# Point mutants of a nanobody designed against a bacteriophage protein

The target is a bacteriophage protein, or possibly one domain of it. The binder, a nanobody (VHH), is modelled on a largely helical site where charged and hydrophobic side chains lie close together. All structures and outcomes here are computed estimates of interface quality, untested by experiment.

Target sequence: MNQTEFRMFAPWVQAATLPEAEIEAMTFEDCLARALELGLRRFDRKTLARNCDIHYPHFADLVAGRRPFPATKLHLFCMFTGCDYPRQWLALQERKAIEEYRHLSQQAIGEFVQQAFAQRGAA

Starting nanobody: QLQLVESGGGLVQAGGSMRLSCAASANIYFYWMGWHRQAPGKQRELVAKIKEGEIDYADSVKGRFTISRDNTKNTVYLQMNSLKVEDTAVYYCAAQVSEFSRRYWGQGTQVTVSS

Predicted complex (target, then binder):
């Protein structure tokens, strides 16, 4: 078995993750940049782009944030780079947005109830 | 986002020593951490940088300055020995994940070397 044939079949690896506090300190582009760094330890840039179904000439701009990273390719990017930081970042933003919305919604309902109750007392 | 806070600057006589510290708000293990300096009227220049086991110094400080880090404290240090008047500058801590990402900067700390 020659080295070229062996290296074409890189083994699956569990994607790297971070605690949420460390993800929170990063931008999405920071997460993409770290993922790319890890991915380039496994594949050259053209091979990585092909595996992720990403148009190679756009690859640098996508990672740098000069071009929007395609949401539909992110799962492949995380898998082939072996780094889940970009998906962790997105999940963190979603959870924060949901919690904020629920808090504001409950607050608005409570204020409405208090106003209705105060009007009855005044009557 | 990652925040960096420098400390340790001040006034020192030529030939003296000083240690700068840079505390980061999160784990810095996989970042390029570095020190840059800017003297009055000059462009900001790299002094030293460190990532994992790799260290690089500017020629003007080799043998006199030592960069190190303590990942358990999320802190990077610059030990400056044999200080010269030419080392007078504002020293900035910098962090960058890779060449593809933005660079983060601290507020800077003044180092003044008197003759």
């Amino acid at each position: 078995m020659n080295q070229t044939e062996f290296r074409m079949f890189a083994p699956w690896v569990q994607a790297a993750t971070l605690p949420e506090a460390e993800i929170e300190a990063m931008t999405f582009e920071d997460c993409l940049a770290r993922a790319l760094e890890l991915g380039l330890r496994r594949f050259d840039r053209k091979t990585l782009a092909r595996n992720c179904d990403i148009h190679y000439p756009h690859f640098a701009d996508l990672v740098a944030g000069r071009r929007p990273f395609p949401a539909t390719k992110l799962h492949l990017f995380c898998m082939f780079t072996g780094c889940d930081y970009p998906r962790q970042w997105l999940a963190l933003q979603e959870r924060k947005a949901i919690e904020e919305y629920r808090h504001l919604s409950q607050q608005a309902i409570g204020e409405f109830v208090q106003q209705a109750f105060a009007q009855r007392g005044a009557a | 986002q990652l925040q960096l806070v420098e400390s340790g600057g001040g006034l020192v006589q030529a030939g003296g020593s000083m240690r700068l510290s840079c505390a980061a708000s999160a784990n810095i293990y996989f970042y390029w951490m570095g020190w840059h300096r800017q003297a009055p009227g000059k462009q900001r220049e790299l002094v030293a940088k460190i990532k994992e086991g790799e260290i690089d110094y500017a020629d003007s400080v080799k043998g006199r300055f030592t960069i190190s880090r303590d990942n358990t404290k999320n802190t990077v240090y610059l030990q400056m020995n044999s200080l010269k008047v030419e080392d007078t500058a504002v020293y900035y801590c910098a962090a960058q994940v890779s060449e593809f990402s933005r660079r983060y900067w601290g507020q800077g700390t003044q180092v003044t070397v008197s003759s």

Residues are numbered sequentially along each chain, without an antibody numbering scheme. The site centres on target residues L18 to R45. Each mutant is compared with the template, the best design up to that point, which is initially the starting nanobody. All mutations are in the binder.

## 1. S98V

S98, in CDR3, only grazes target A33. Replacing it with valine is predicted to be very harmful. The mutant has no reliable pose on the target, so its contacts cannot be read. The position may need a hydroxyl group, or may lack room for a branched side chain.

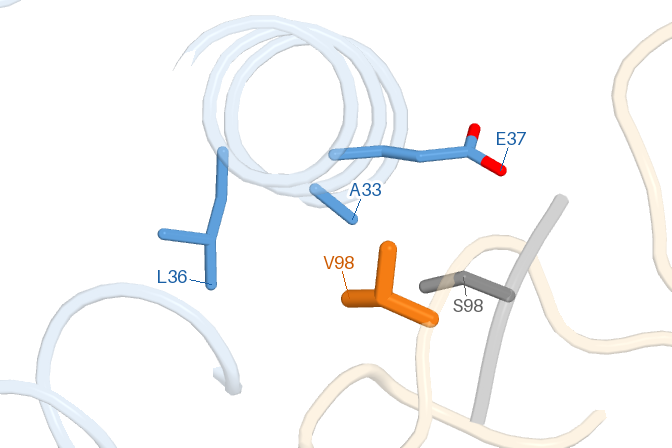
S98V near target A33, L36 and E37, with the old side chain in gray, the new one in orange and target residues in blue. Here and below, any dashes link polar atoms that lie close in one sampled model; only those that persist from model to model count as bonds in the text.

## 2. F30W

In CDR1, F30 rests against target L18, M26, R34 and Y85. Tryptophan here is predicted to be strongly harmful, and no credible complex results. Its double ring is probably too bulky for a mostly hydrophobic pocket that accommodates a phenyl group.

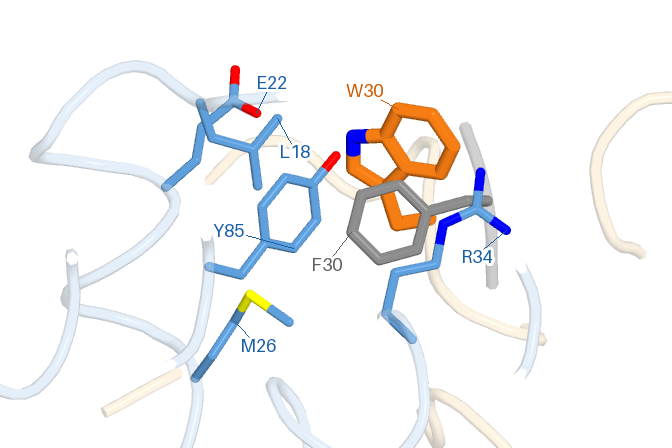
F30W among target L18, E22, M26, R34 and Y85.

## 3. Y104M

Y104 of CDR3 lies against target D30 and hydrogen-bonds to it. The change to methionine is predicted to do great harm, leaving the nanobody's placement uncertain. Methionine has neither a ring nor a side-chain hydrogen-bond donor for the carboxylate, and either loss could matter.

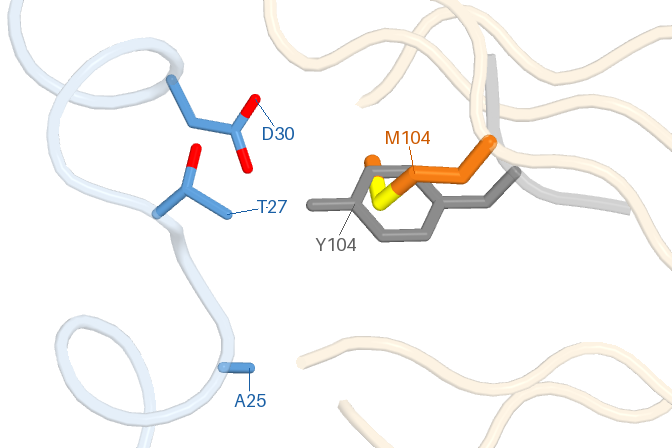
Y104M beside target A25, T27 and D30.

## 4. E52K

This mutation reverses the charge of E52, a CDR2 residue that forms a salt bridge with target R41. It is predicted to be severely harmful. No dependable pose emerges, plausibly because lysine removes the ion pair and brings a positive charge toward the arginine.

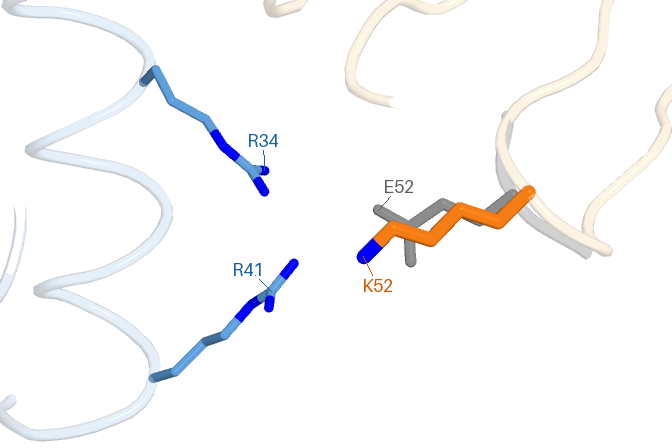
E52K laid onto the template's pose, with target R34 and R41.

## 5. E52Y

The same glutamate, paired with target R41 in the template, becomes an uncharged tyrosine. The predicted effect is again very harmful, with no trustworthy complex. Since a neutral replacement also fails, loss of the negative charge is a likelier common cause than added repulsion alone.

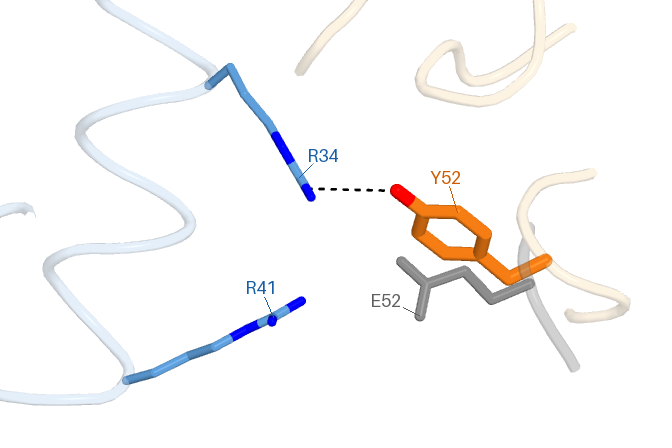
E52Y with target R34 and R41.

## 6. F100W

F100, in CDR3, contacts target L36 and R45. Enlarging it to tryptophan is predicted to be harmless but of no clear benefit, so the template keeps phenylalanine. W100 still meets target L36, though no longer R45. The position appears to have room for a larger, mostly nonpolar aromatic ring.

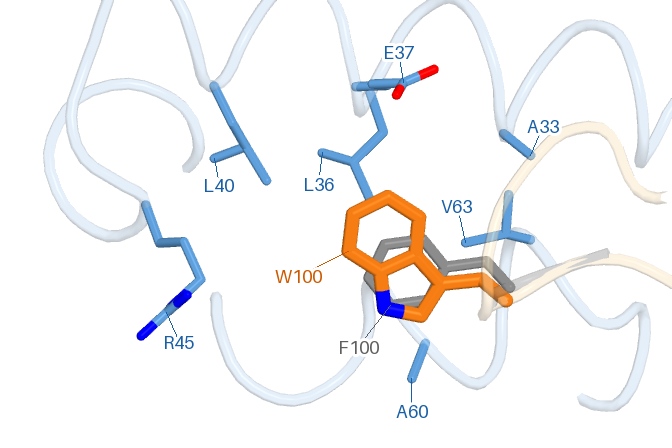
F100W and nearby target residues, including L36, L40 and R45.

## 7. K51Y

K51 of CDR2 makes a salt bridge with target E37 while sitting near the like charge of target R34. A tyrosine in its place is predicted to be highly harmful, and the mutant cannot be placed with confidence. The attraction to E37 seems to be worth more than any relief from repulsion by R34.

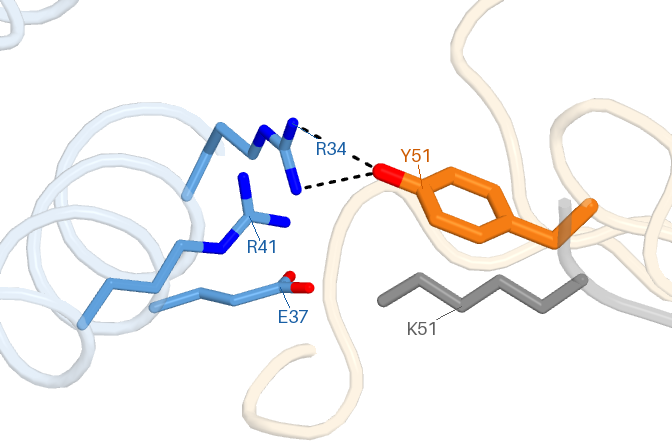
K51Y near target R34, E37 and R41.

## 8. Y104P

Proline replaces Y104, the hydrogen-bond partner of target D30. This mutation is predicted to be very harmful and gives no convincing pose. Like methionine, proline has no side-chain donor for the aspartate, and it may also distort the backbone at the end of CDR3.

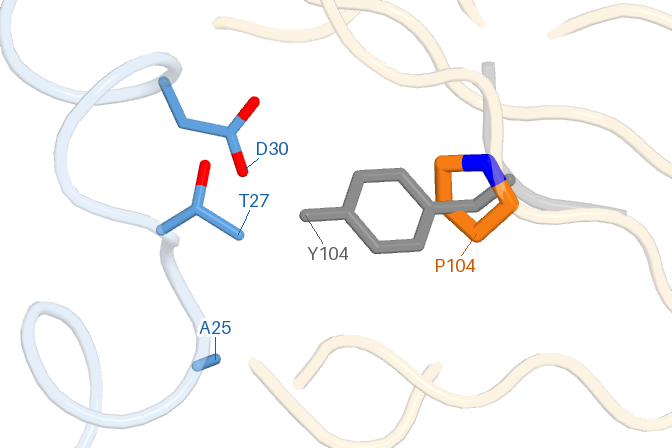
Y104P superimposed on the template's pose, with target A25, T27 and D30.

## 9. K51R

K51, paired with target E37 and close to target R34, becomes arginine. The exchange is predicted to be helpful, and this mutant becomes the template.

R51 keeps the salt bridge to E37, although it lies near both R34 and R41 of the target. Contacts also shift elsewhere. Binder S98 gains a hydrogen bond to the backbone of target A33, and binder F100 leaves target R45 while picking up E37 and L40. Binder F30 loses touch with target Y85, as does binder V97 with target A33. Arginine's longer reach and broader charged group may preserve the ion pair while letting CDR3 settle more favorably against the helix.

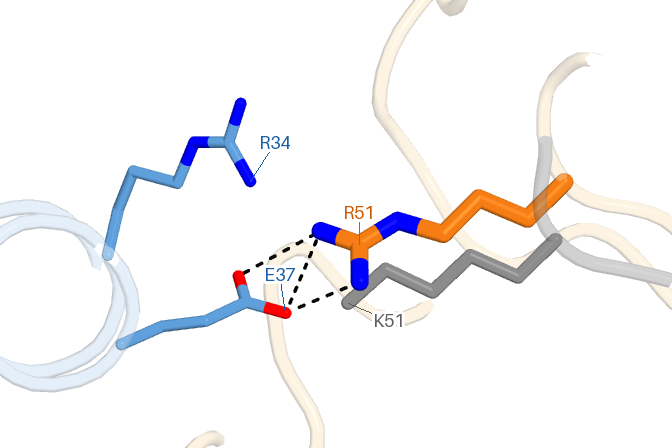
K51R with target R34 and E37.

## 10. F100Y

In the K51R template, F100 nestles among target A33, L36, E37 and L40. Adding a hydroxyl to make tyrosine is predicted to be strongly harmful. The complex is no longer well defined, perhaps because the hydroxyl would be buried against nonpolar surface without a hydrogen-bond partner.

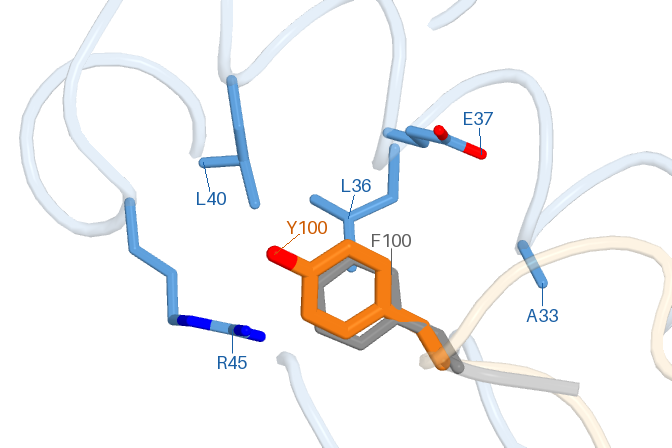
F100Y among target A33, L36, E37, L40 and R45.

## 11. N27D

N27 of CDR1 touches target E22. Aspartate at this position is predicted to do severe harm, and no reliable pose is found. Asparagine and aspartate are nearly identical in shape, so repulsion between the new carboxylate and E22 is the likely cause.

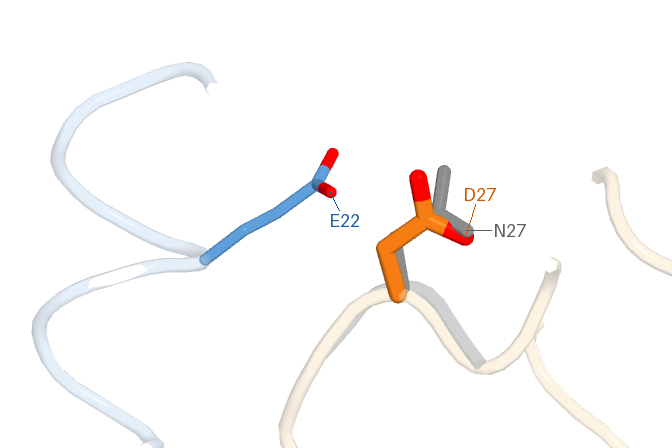
N27D laid onto the template's pose, next to target E22.

## 12. S98V

Valine is now tried in the K51R template, where S98 contacts target A33 and E37 and hydrogen-bonds to the A33 backbone. As in the starting design, it is predicted to be very harmful and leaves the pose unresolved. Valine's side chain cannot form that hydrogen bond. However, the mutation also fails in a template without the bond, which suggests that crowding or altered loop shape contributes.

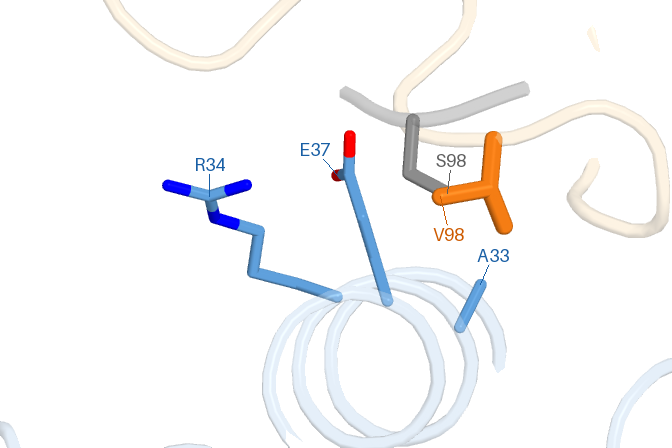
S98V beside target A33, R34 and E37.

## 13. Y29R

Y29, in CDR1, has no consistent contact with the target. Its replacement by arginine is predicted to be helpful, making Y29R/K51R the template. R29 forms a salt bridge with target E22. The gain probably comes from giving an otherwise unengaged position a long, positive side chain that can reach this acid.

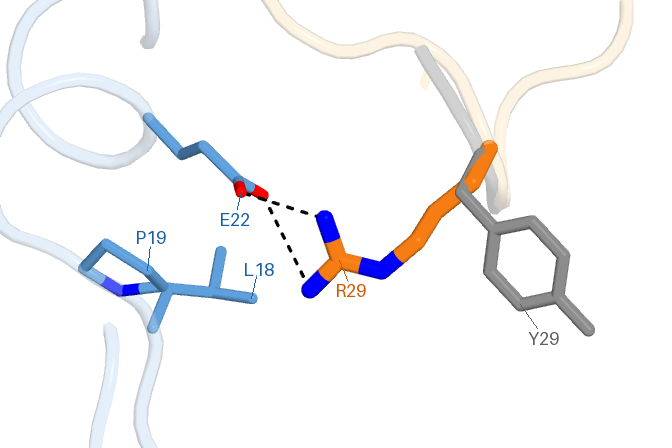
Y29R near target L18, P19 and E22.

## 14. V97I

V97 of CDR3 sits against target M26, D30 and R34, and isoleucine extends it by one carbon. The prediction is that this is highly harmful, with no dependable placement of the nanobody. Such a large response to a small addition suggests that valine already fills the available space.

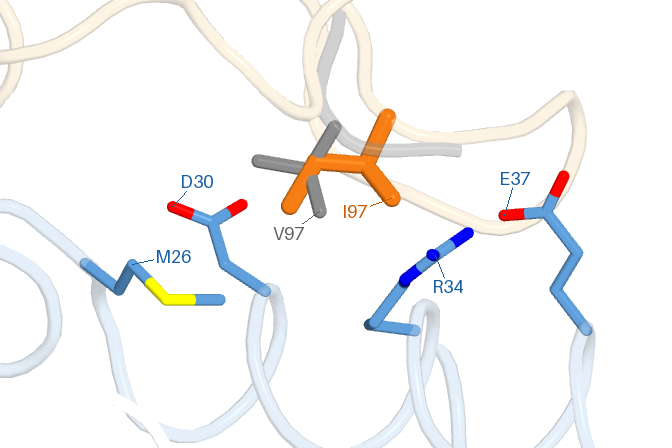
V97I among target M26, D30, R34 and E37.

## 15. F100M

Methionine takes the place of F100, whose ring contacts target A33, L36, E37 and L40. The mutation is predicted to be very harmful and yields no credible complex. Hydrophobicity alone appears insufficient. Given the tolerance of tryptophan in the starting design, this patch may prefer a broad, rigid ring to a flexible chain.

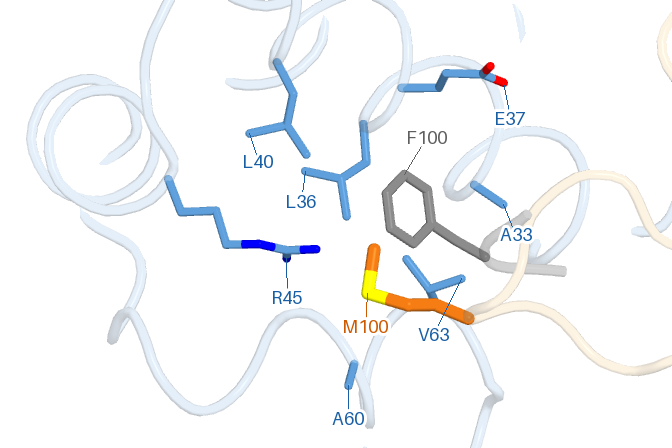
F100M and surrounding target residues, including A33, L36, E37 and L40.

## 16. F30Y

F30, which in this template touches target L18 and R34, becomes tyrosine. Severe harm is predicted, and the mutant's position on the target is uncertain. Tyrosine and tryptophan both add size and a polar group, so their shared outcome is consistent with a snug pocket that favors an unsubstituted phenyl ring.

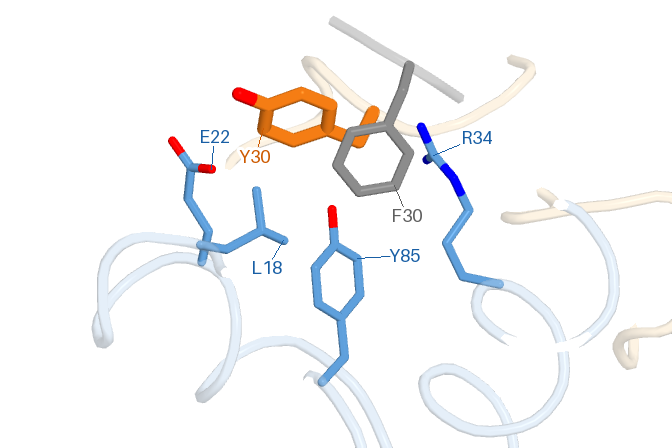
F30Y with target L18, E22, R34 and Y85.

## 17. Y31V

Y31 of CDR1 makes only glancing contact with target M26. Valine here is predicted to be harmless, leaving the design about level with the template, and it is not carried forward.

V31 has no persistent target contact, but its surroundings rearrange. Binder I28 now meets target E22 and M26, and binder F30 regains target Y85. Meanwhile, target E22 loses its contact with binder N27 and its salt bridge with binder R29, and binder V97 parts from target R34. These gains and losses may roughly cancel.

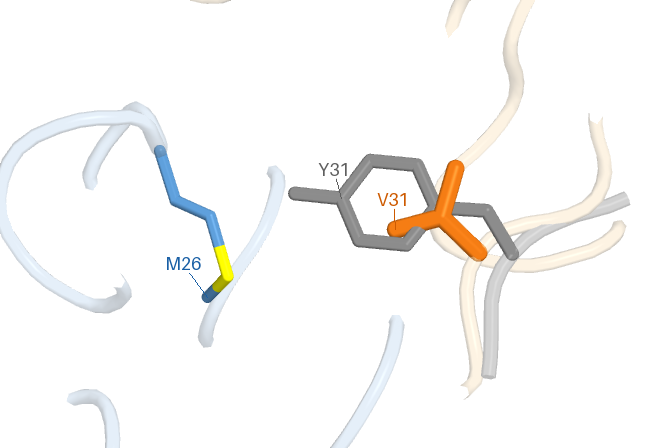
Y31V next to target M26.

## 18. Y104H

Y104, still resting on target D30 and hydrogen-bonded to it, changes to histidine. This is predicted to be helpful, and the mutation is retained. H104 keeps the hydrogen bond without tyrosine's packing against D30, while binder framework residue L2 gains packing against target A25. Unlike methionine and proline, histidine offers a ring that can donate a hydrogen bond, and its smaller size may let the nanobody's N-terminus sit closer to the target.

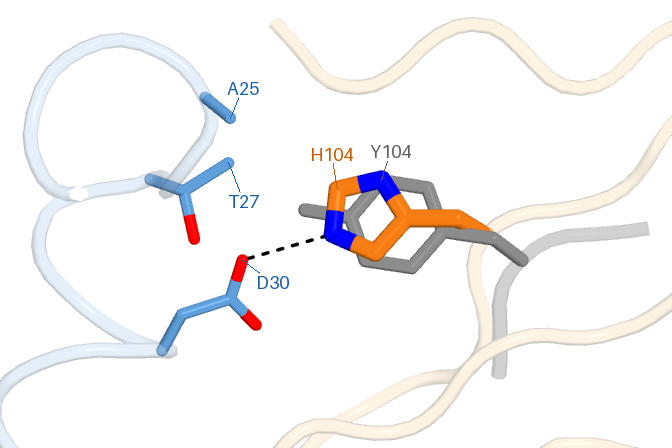
Y104H beside target A25, T27 and D30.

## The best design

The best design in the series is Y29R/K51R/Y104H. Its predicted interface ranks far above that of the starting nanobody, although it is modelled with only moderate confidence.

Final nanobody: QLQLVESGGGLVQAGGSMRLSCAASANIRFYWMGWHRQAPGKQRELVAKIREGEIDYADSVKGRFTISRDNTKNTVYLQMNSLKVEDTAVYYCAAQVSEFSRRHWGQGTQVTVSS

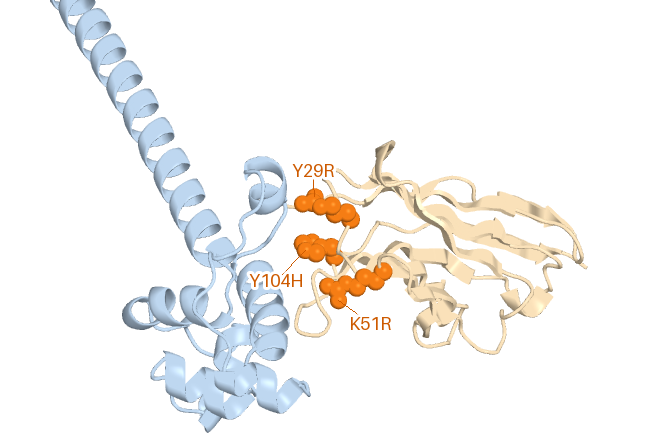
The whole final complex, with the target in pale blue, the binder in pale orange and the side chains introduced by Y29R/K51R/Y104H as orange spheres.

## What the predictions favor at this site

The predictions favor closely fitted side chains at the centre of the interface. Binder F30 lies against target L18, M26 and R34, and binder V97 against target M26, D30 and R34. Neither accepts the larger replacements tried. Binder position 100 covers target A33, L36, E37 and L40 and suits a largely nonpolar aromatic ring. Phenylalanine serves, and tryptophan is tolerated in the starting design, whereas tyrosine and methionine fare badly in later templates.

Hydrogen-bond donors are favored at two CDR3 positions. The small serine at 98 reaches the backbone of target A33, and a ring at 104 engages target D30, with histidine preferred to tyrosine. The binder's N-terminus adds contacts that no mutation probes: Q1 touches target T27, and L2 makes a backbone hydrogen bond with target A25.

Around these contacts, the predictions reward complementary charge, with arginines at binder positions 29 and 51 facing target E22 and E37, respectively. Binder E52 is also best kept, since both replacements are predicted to be very harmful in the starting design, although its salt bridge with target R41 is not among the final contacts. Binder position 31 appears more permissive.

The changes to avoid are extra bulk at binder positions 30, 97 and 98, a hydroxyl or a flexible chain at 100, loss of the donor ring at 104, removal of the charge at 51 or 52, and an acid at 27, where it would face target E22.